Designing a minibinder against a bacterial tRNA methyltransferase

The target, tRNA (cytidine(34)-2'-O)-methyltransferase, had this sequence: MSHIAQEKTLKIALYQPDIPQNLGAMMRLCACMGASLDIIEPCGFLWDARKIRQSAMDYYDKITITRHNSWNDFIDLYQGKHRIILMSTKTETPYADFKFQQDDILLAGRESAGVPENVHESVNNRICIPMKHGLRSLNIVNATSMILGEAIRQTEWTT

The starting design was a 91-residue helical minibinder: MDEEDEREFESMRRAGLPEEFVEQFRRLVVAVERGEGDEAFREMLRYLRENMPPLRDAYDLVERYYDAGRASAGEIIRYLAAAYAEWKASQ

Modelled complex:
């Protein structure tokens, strides 16, 4: 705990996740890549620790998870301290062209509904994954993996 | 009832949850600790459905989890508090 509290790490934030299997997969991604995970509640499911642990496998106990009761609680904690970067299909800034910083928060919307307009308007940074043939559908965990990989390349592999 | 429960209740009050709802949640936690959770849970849901009908989907969800034996009292009240905060922010 104290070691994690002293590190600057990228953060993944999930806005009101509604698919528990995707939450478990995100936990694994964060544990493997050294990112922390923030959950902005309410989710589309109740927190069933047994089922979530099954999805996260051996990684459940190796990740820092912070649960926020609301968007406002999340913003109150991080506004002015971290950049919040919305991963969105409603923008044209490719993620590979974005300049990441070590403490950035990558915000994923709900898989079925994204984020509400007030959330979309309250973030200052938005990025997308350009797709071939006008396709717009990727599983949110796959999309997050691609973006997190680039953010790590920029912040940890470069000088 | 421990310090973590009281901190959570105080957080709910700061978020604007009516005191009557916090008291219902407190009653549920105490009743579950005594093995009397079923009646307290049904009474709480009856009260909330009557006094905060816009959160009906949230009540239906927690009821399904409770009936399946898949939710602690703590997760139920946390979920309901978050649903209220979301609803209030949309008003």
């Amino acid at each position: 705990m104290s070691h994690i509290a002293q590190e600057k790490t990228l953060k993944i934030a999930l806005y009101q996740p509604d698919i528990p299997q995707n939450l478990g997969a995100m936990m694994r991604l964060c544990a493997c890549m050294g990112a922390s995970l923030d959950i902005i509640e309410p989710c589309g499911f109740l927190w069933d620790a047994r089922k979530i642990r099954q999805s996260a496998m051996d990684y459940y106990d190796k990740i820092t998870i912070t649960r926020h009761n609301s968007w406002n609680d999340f913003i109150d904690l991080y506004q002015g301290k971290h950049r919040i970067i919305l991963m969105s299909t409603k923008t044209e800034t490719p993620y590979a062209d974005f300049k990441f910083q070590q403490d950035d928060i990558l915000l994923a919307g709900r898989e079925s509904a994204g984020v509400p307009e007030n959330v979309h308007e309250s973030v200052n940074n938005r990025i997308c994954i350009p797709m071939k043939h006008g396709l717009r559908s990727l599983n949110i965990v796959n999309a997050t993996s691609m973006i997190l990989g680039e953010a790590i390349r920029q912040t940890e592999w470069t000088t | 009832m421990d310090e973590e429960d009281e901190r959570e209740f105080e957080s709910m009050r700061r978020a604007g949850l009516p005191e009557e709802f916090v008291e219902q949640f407190r009653r549920l936690v105490v009743a579950v600790e005594r093995g009397e959770g079923d009646e307290a849970f049904r009474e709480m849901l009856r009260y909330l459905r009557e006094n905060m009908p816009p959160l009906r989907d949230a009540y239906d969800l927690v009821e399904r989890y409770y009936d399946a034996g898949r939710a602690s009292a703590g997760e139920i009240i946390r979920y309901l508090a978050a649903a209220y905060a979301e609803w209030k922010a949309s008003q």

The site on the target centred on a loop running from Glu41 to Asp48, with Tyr15, Gln16, Arg50, Lys51 and Arg67 to Asn69 around it. All structures and binding outcomes here were computed, not measured. The starting design could not be placed on the target with confidence. Each new design was built from the best so far, called the working design, and compared with it.

With Glu8→Gln and Gln24→Lys in place, predicted binding was stronger than for the starting design, and this became the working design. Neither new residue, in the binder's first and second helices respectively, touched the target steadily. The contacts did not explain the gain, and neither swap could be credited alone.

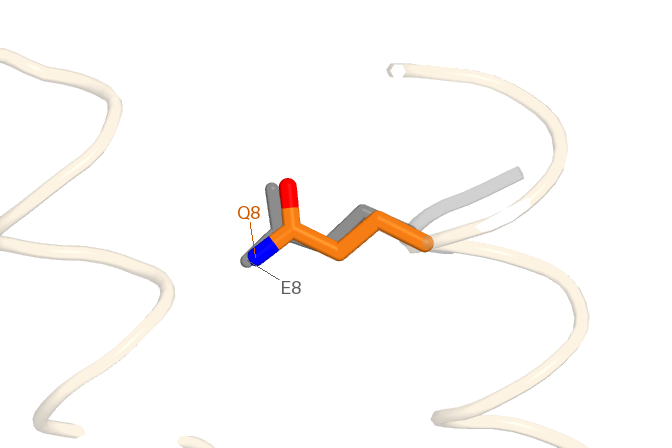
Glu8→Gln, with no target residue near enough to draw; close-ups show the old side chain in gray, the new in orange and target residues in blue. These views use one predicted model apiece and draw its polar contacts as dashes; the text follows the consensus of the predictions, so the two can differ.

For Tyr79→Leu, in the binder's fifth helix, predicted binding deteriorated sharply. The tyrosine had rested against the target's Pro42 and Leu46, whereas the variant had no reliable pose. Leucine is hydrophobic too, but lacks both the ring and the hydroxyl, so hydrophobicity alone was apparently insufficient.

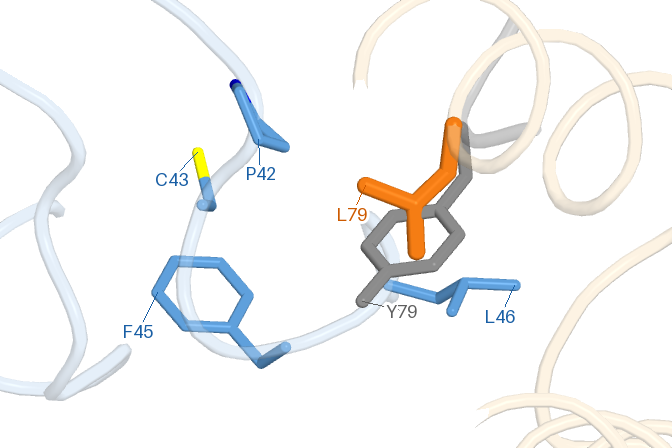
Tyr79→Leu laid onto the earlier pose, with target Pro42, Cys43, Phe45 and Leu46.

The binder bearing Glu75→Leu fell far below the working design in predicted binding. This fifth-helix glutamate had lain against the target's Trp47 and formed a salt bridge with its Arg67. Leucine might suit a tryptophan neighbour but cannot pair with arginine, which may be why the pose became uncertain.

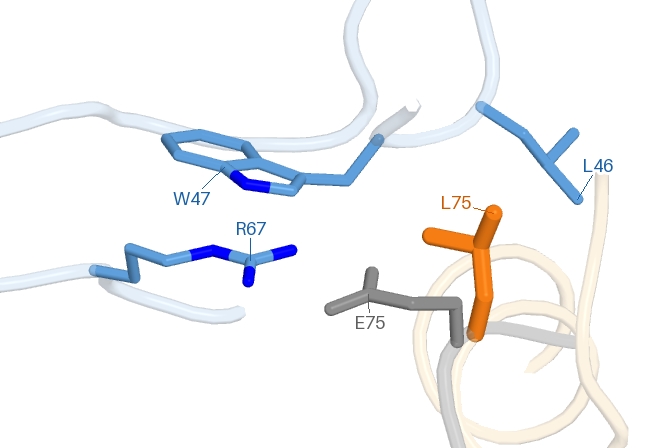
Glu75→Leu laid onto the earlier pose, with target Leu46, Trp47 and Arg67.

With Arg70→Glu in the binder loop before the fifth helix, binding was predicted to be weaker. The arginine had formed a salt bridge with the target's Asp48, and the variant could not be placed confidently. Reversing the charge probably turned attraction into repulsion.

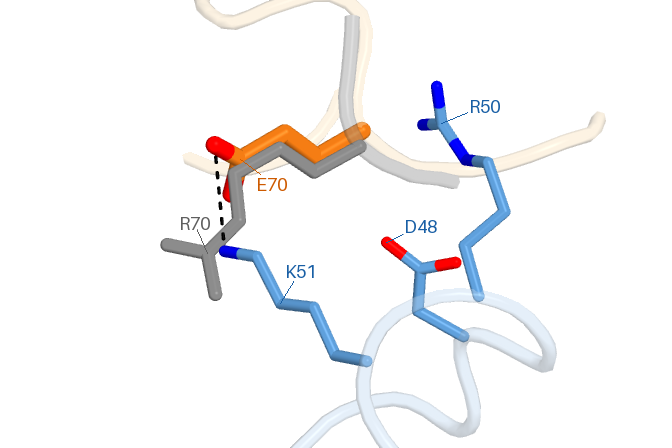
Arg70→Glu, with target Asp48, Arg50 and Lys51.

For Ile76→Leu, again in the fifth helix, predicted binding dropped steeply and the pose became unreliable. The isoleucine had only grazed the target's Leu46, too little contact to explain the drop. Its branching near the backbone may have mattered for the binder's own packing.

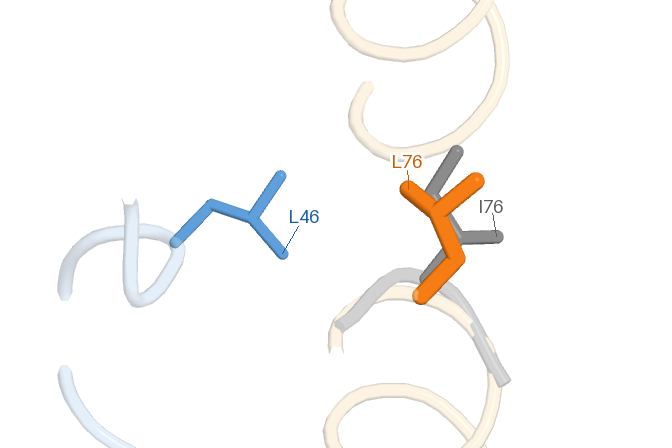
Ile76→Leu, with target Leu46.

The binder bearing Ala83→Val was predicted to outperform the working design by a wide margin, and replaced it. Late in the fifth helix, alanine had just brushed the target's Pro42, while valine packed against it. Two extra methyl groups probably covered the nonpolar proline ring better, although the binder's Tyr79 gave up its own contact with that ring.

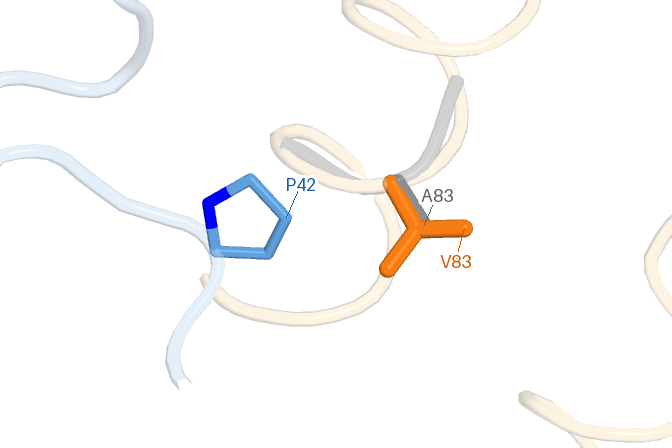
Ala83→Val, with target Pro42.

With Glu75→Ile and Ala82→Tyr together in the fifth helix, predicted binding was much weaker, and no dependable pose emerged. Isoleucine removed the charge that had paired with the target's Arg67. Tyrosine added bulk where alanine had fitted against the target's Glu41 and Pro42. Either swap could have been responsible.

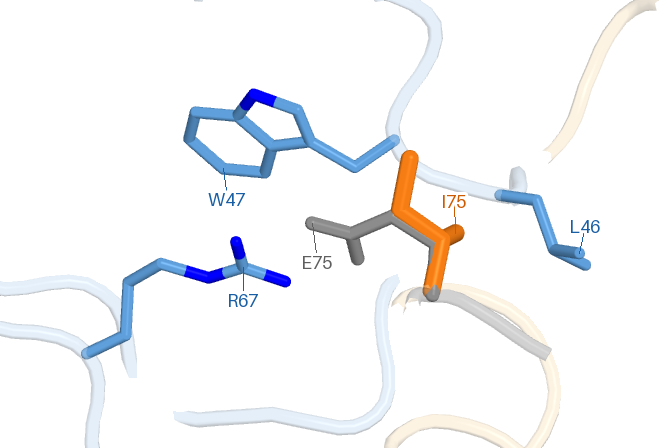
Glu75→Ile laid onto the earlier pose, with target Leu46, Trp47 and Arg67.

For Ile76→Arg, predicted binding deteriorated. Yet the arginine packed against the target's Leu46, which isoleucine had hardly reached. The binder's Ala71 also met that leucine, and its Tyr79 regained the target's Pro42. These added contacts did not explain the loss; as with leucine here, the binder may have missed isoleucine's particular shape.

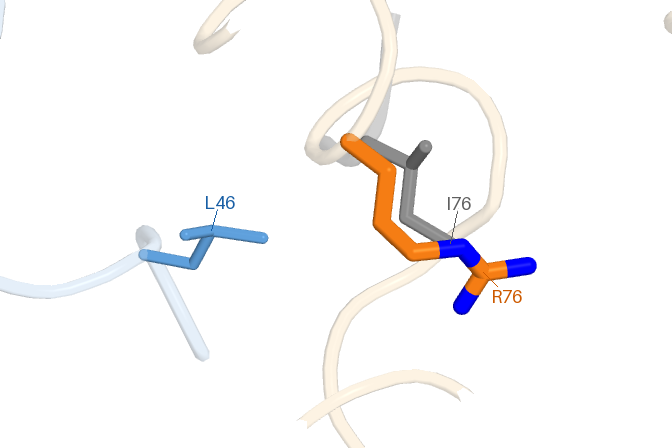
Ile76→Arg, with target Leu46.

The binder bearing Gln8→Phe and Glu75→Tyr was predicted to do far worse than the working design, and its placement was uncertain. Gln8, in the first helix, had made no lasting target contact, while Glu75 had engaged the target's Trp47 and Arg67. The swaps were not separated, but all three designs lacking that acid fared badly, consistent with a need for its salt bridge.

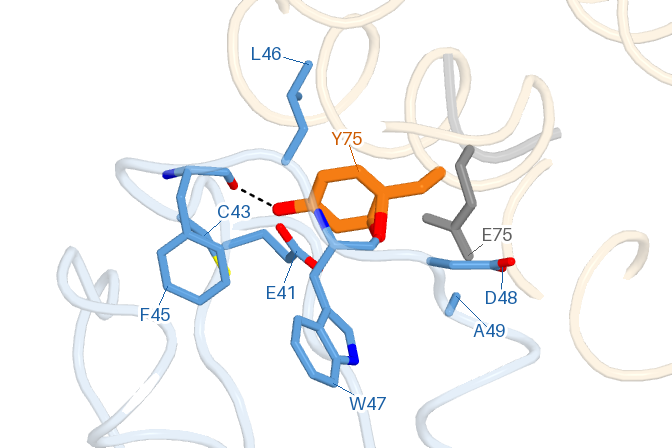
Glu75→Tyr, with target Glu41, Cys43, Phe45, Leu46, Trp47, Asp48 and Ala49.

With Arg78→Ser in place, predicted binding was much weaker. From the fifth helix, the arginine had packed against the target's Glu41 and Arg67, forming a salt bridge with the first and a hydrogen bond to the backbone of the second, despite their like charges. Serine, short and neutral, presumably could replace little of this, and no trustworthy pose remained.

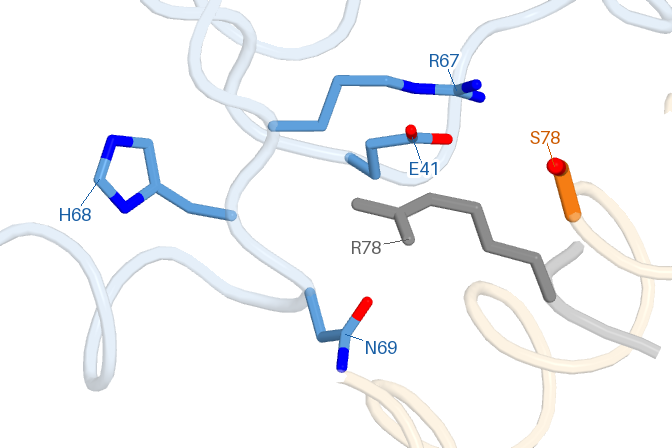
Arg78→Ser, with target Glu41, Arg67, His68 and Asn69.

For Tyr65→Gln, in the binder's fourth helix, predicted binding declined. Glutamine still lay against the target's Leu46, as tyrosine had. However, the binder's Arg70 lost its salt bridge to the target's Asp48, and its Arg78 stopped packing against the target's Glu41. The large ring may have helped seat the wider interface.

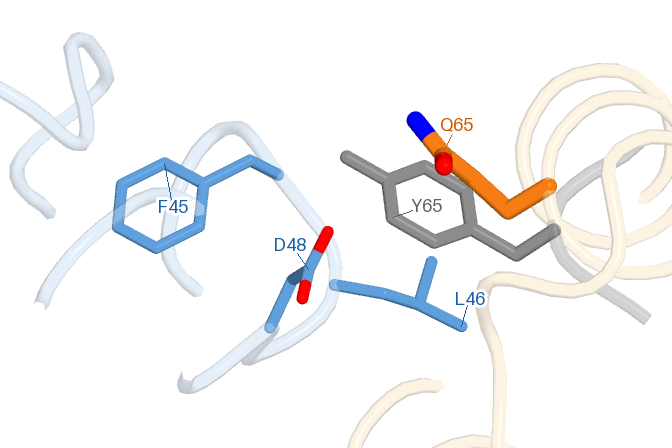
Tyr65→Gln, with target Phe45, Leu46 and Asp48.

The binder bearing Gly69→Ser trailed the working design badly in predicted binding. This loop glycine had lightly touched the target's Arg50; serine made no persistent contact, and the neighbouring Arg70 lost its bridge to the target's Asp48. Glycine allows backbone angles that other residues resist, and the loop may have needed them to aim the arginine.

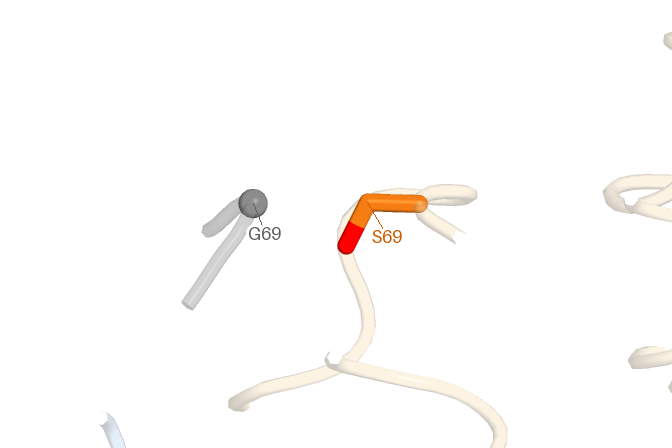
Gly69→Ser, with the old binder laid onto the new pose and no target residue near enough to draw.

With Ala82→Pro in place, binding was predicted to be far weaker. Alanine had sat against the target's Glu41 and Pro42, but the variant had no convincing pose. Proline lacks the backbone hydrogen needed within a helix, so it probably distorted the fifth helix where it met the target.

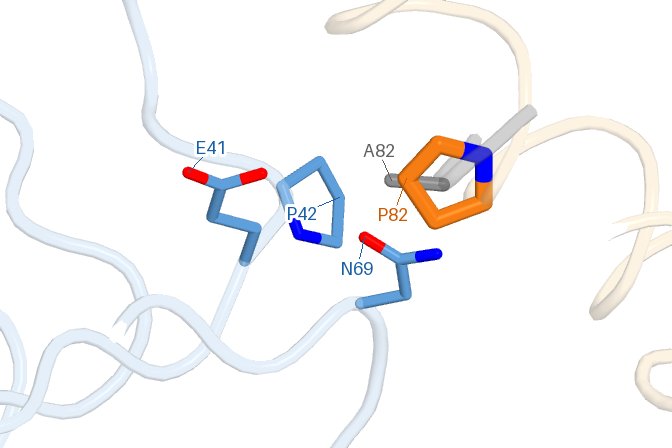
Ala82→Pro laid onto the earlier pose, with target Glu41, Pro42 and Asn69.

For Glu86→Asp, predicted binding improved, and this became the working design. Near the end of the fifth helix, both acids hydrogen-bonded to the target's Gln16 and packed against its Pro42. The unchanged contacts left the gain unexplained, though a shorter side chain may sacrifice less flexibility on binding.

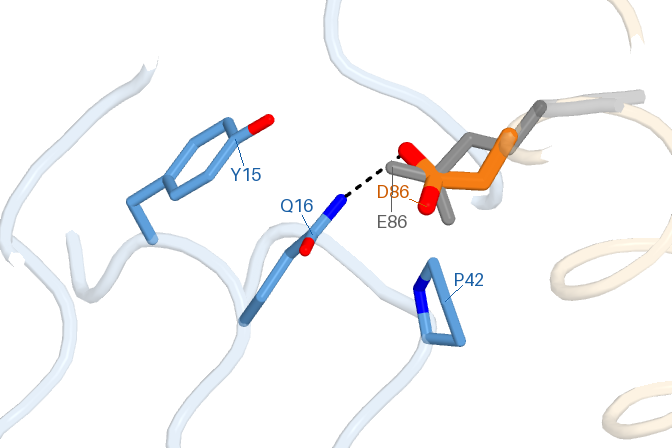
Glu86→Asp, with target Tyr15, Gln16 and Pro42.

The binder bearing Tyr79→Phe was predicted to underperform the working design severely. Phenylalanine kept the packing against the target's Leu46, so the contacts gave no reason. Both replacements tried here lacked tyrosine's hydroxyl, suggesting that it mattered, although no target partner for it was identified.

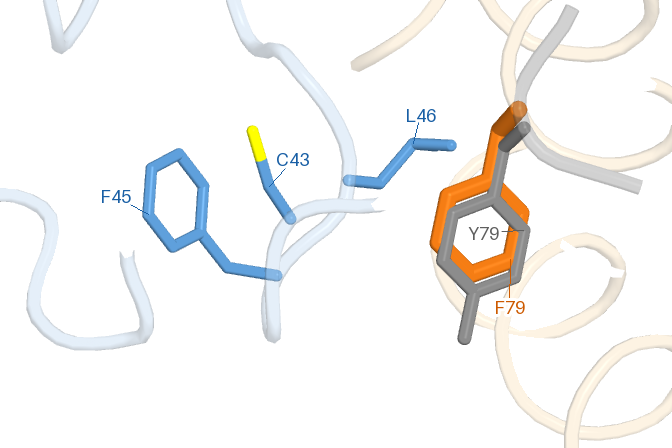
Tyr79→Phe, with target Cys43, Phe45 and Leu46.

With Tyr65→Asn in place, predicted binding was much weaker. As with glutamine, contact with the target's Leu46 survived while the bridge from binder Arg70 to target Asp48 disappeared. A small polar amide was probably a poor substitute for a broad ring beside leucine.

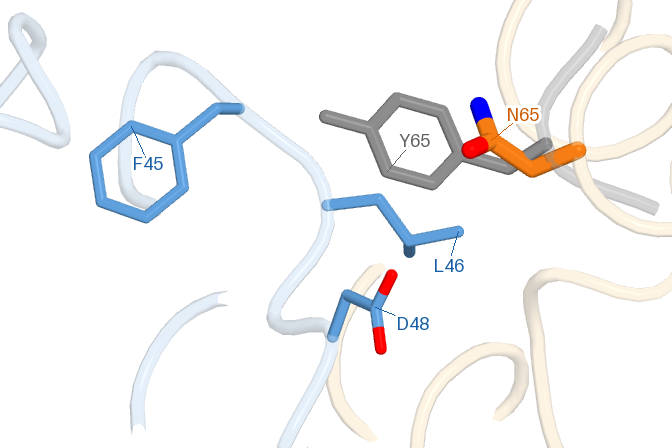
Tyr65→Asn, with target Phe45, Leu46 and Asp48.

For Tyr65→Gly, predicted binding fell heavily, and the pose was no longer reliable. Glycine left no side chain to meet the target's Leu46 and may also have loosened the fourth helix. All three replacements pointed to a need for tyrosine's bulk here.

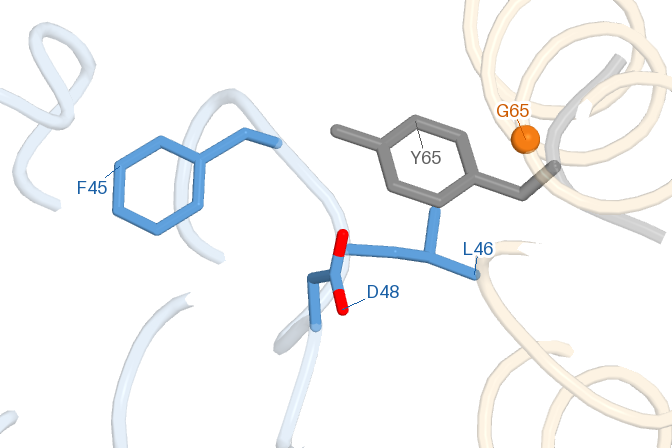
Tyr65→Gly laid onto the earlier pose, with target Phe45, Leu46 and Asp48.

The binder bearing Val83→Glu fared far worse than the working design in predicted binding. Valine had covered the target's Pro42, whereas this variant could not be positioned with confidence. A charged group is costly to bury against proline, which fitted the inference from alanine and valine that this spot suited a compact hydrophobic residue.

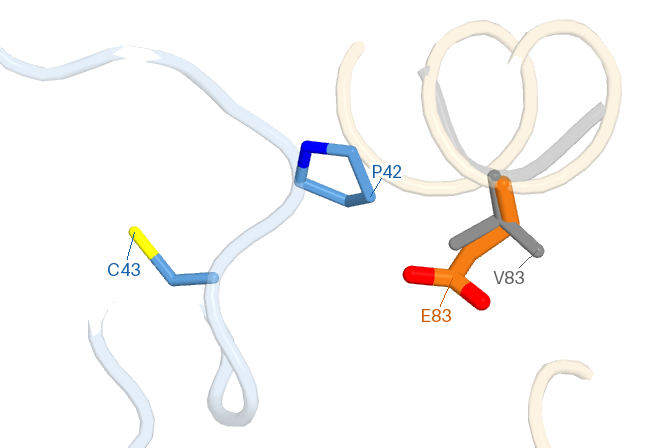
Val83→Glu laid onto the earlier pose, with target Pro42 and Cys43.

The best design overall carried Glu8→Gln, Gln24→Lys, Ala83→Val and Glu86→Asp. It had a confidently modelled interface and far better predicted binding than the start, with this sequence: MDEEDERQFESMRRAGLPEEFVEKFRRLVVAVERGEGDEAFREMLRYLRENMPPLRDAYDLVERYYDAGRASAGEIIRYLAAVYADWKASQ

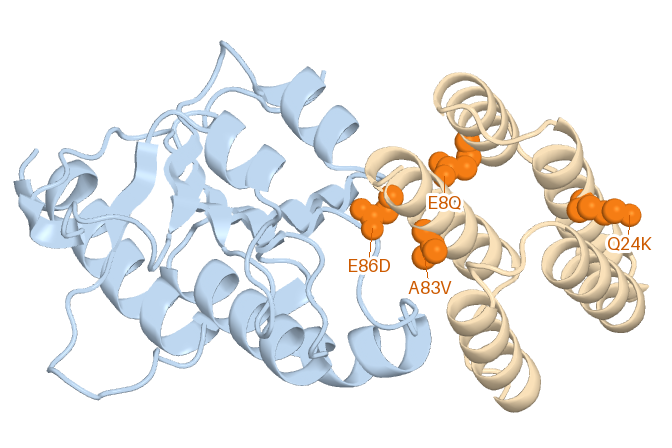
The final complex, with the target in pale blue, the binder in pale orange and side chains that differ from the start as orange spheres.

For this target, the predictions favored covering two nonpolar loop residues. The target's Leu46 was met by the binder's Tyr65 and Tyr79, both best left as tyrosine, and by the untested Leu61 and Val62. The target's Pro42 was met by a small alanine at binder position 82 and a compact valine at 83.

Around this core, the predictions favored matched polar partners on the binder: arginine at 70 for the target's Asp48, glutamate at 75 for its Arg67 and Trp47, arginine at 78 for its Glu41 and the Arg67 backbone, and aspartate at 86 for its Gln16. They also favored keeping the binder's Gly69 and Ile76, however little these touched the target. They weighed against removing or reversing the paired charges, shrinking either tyrosine, putting proline at 82 or placing an acid at 83.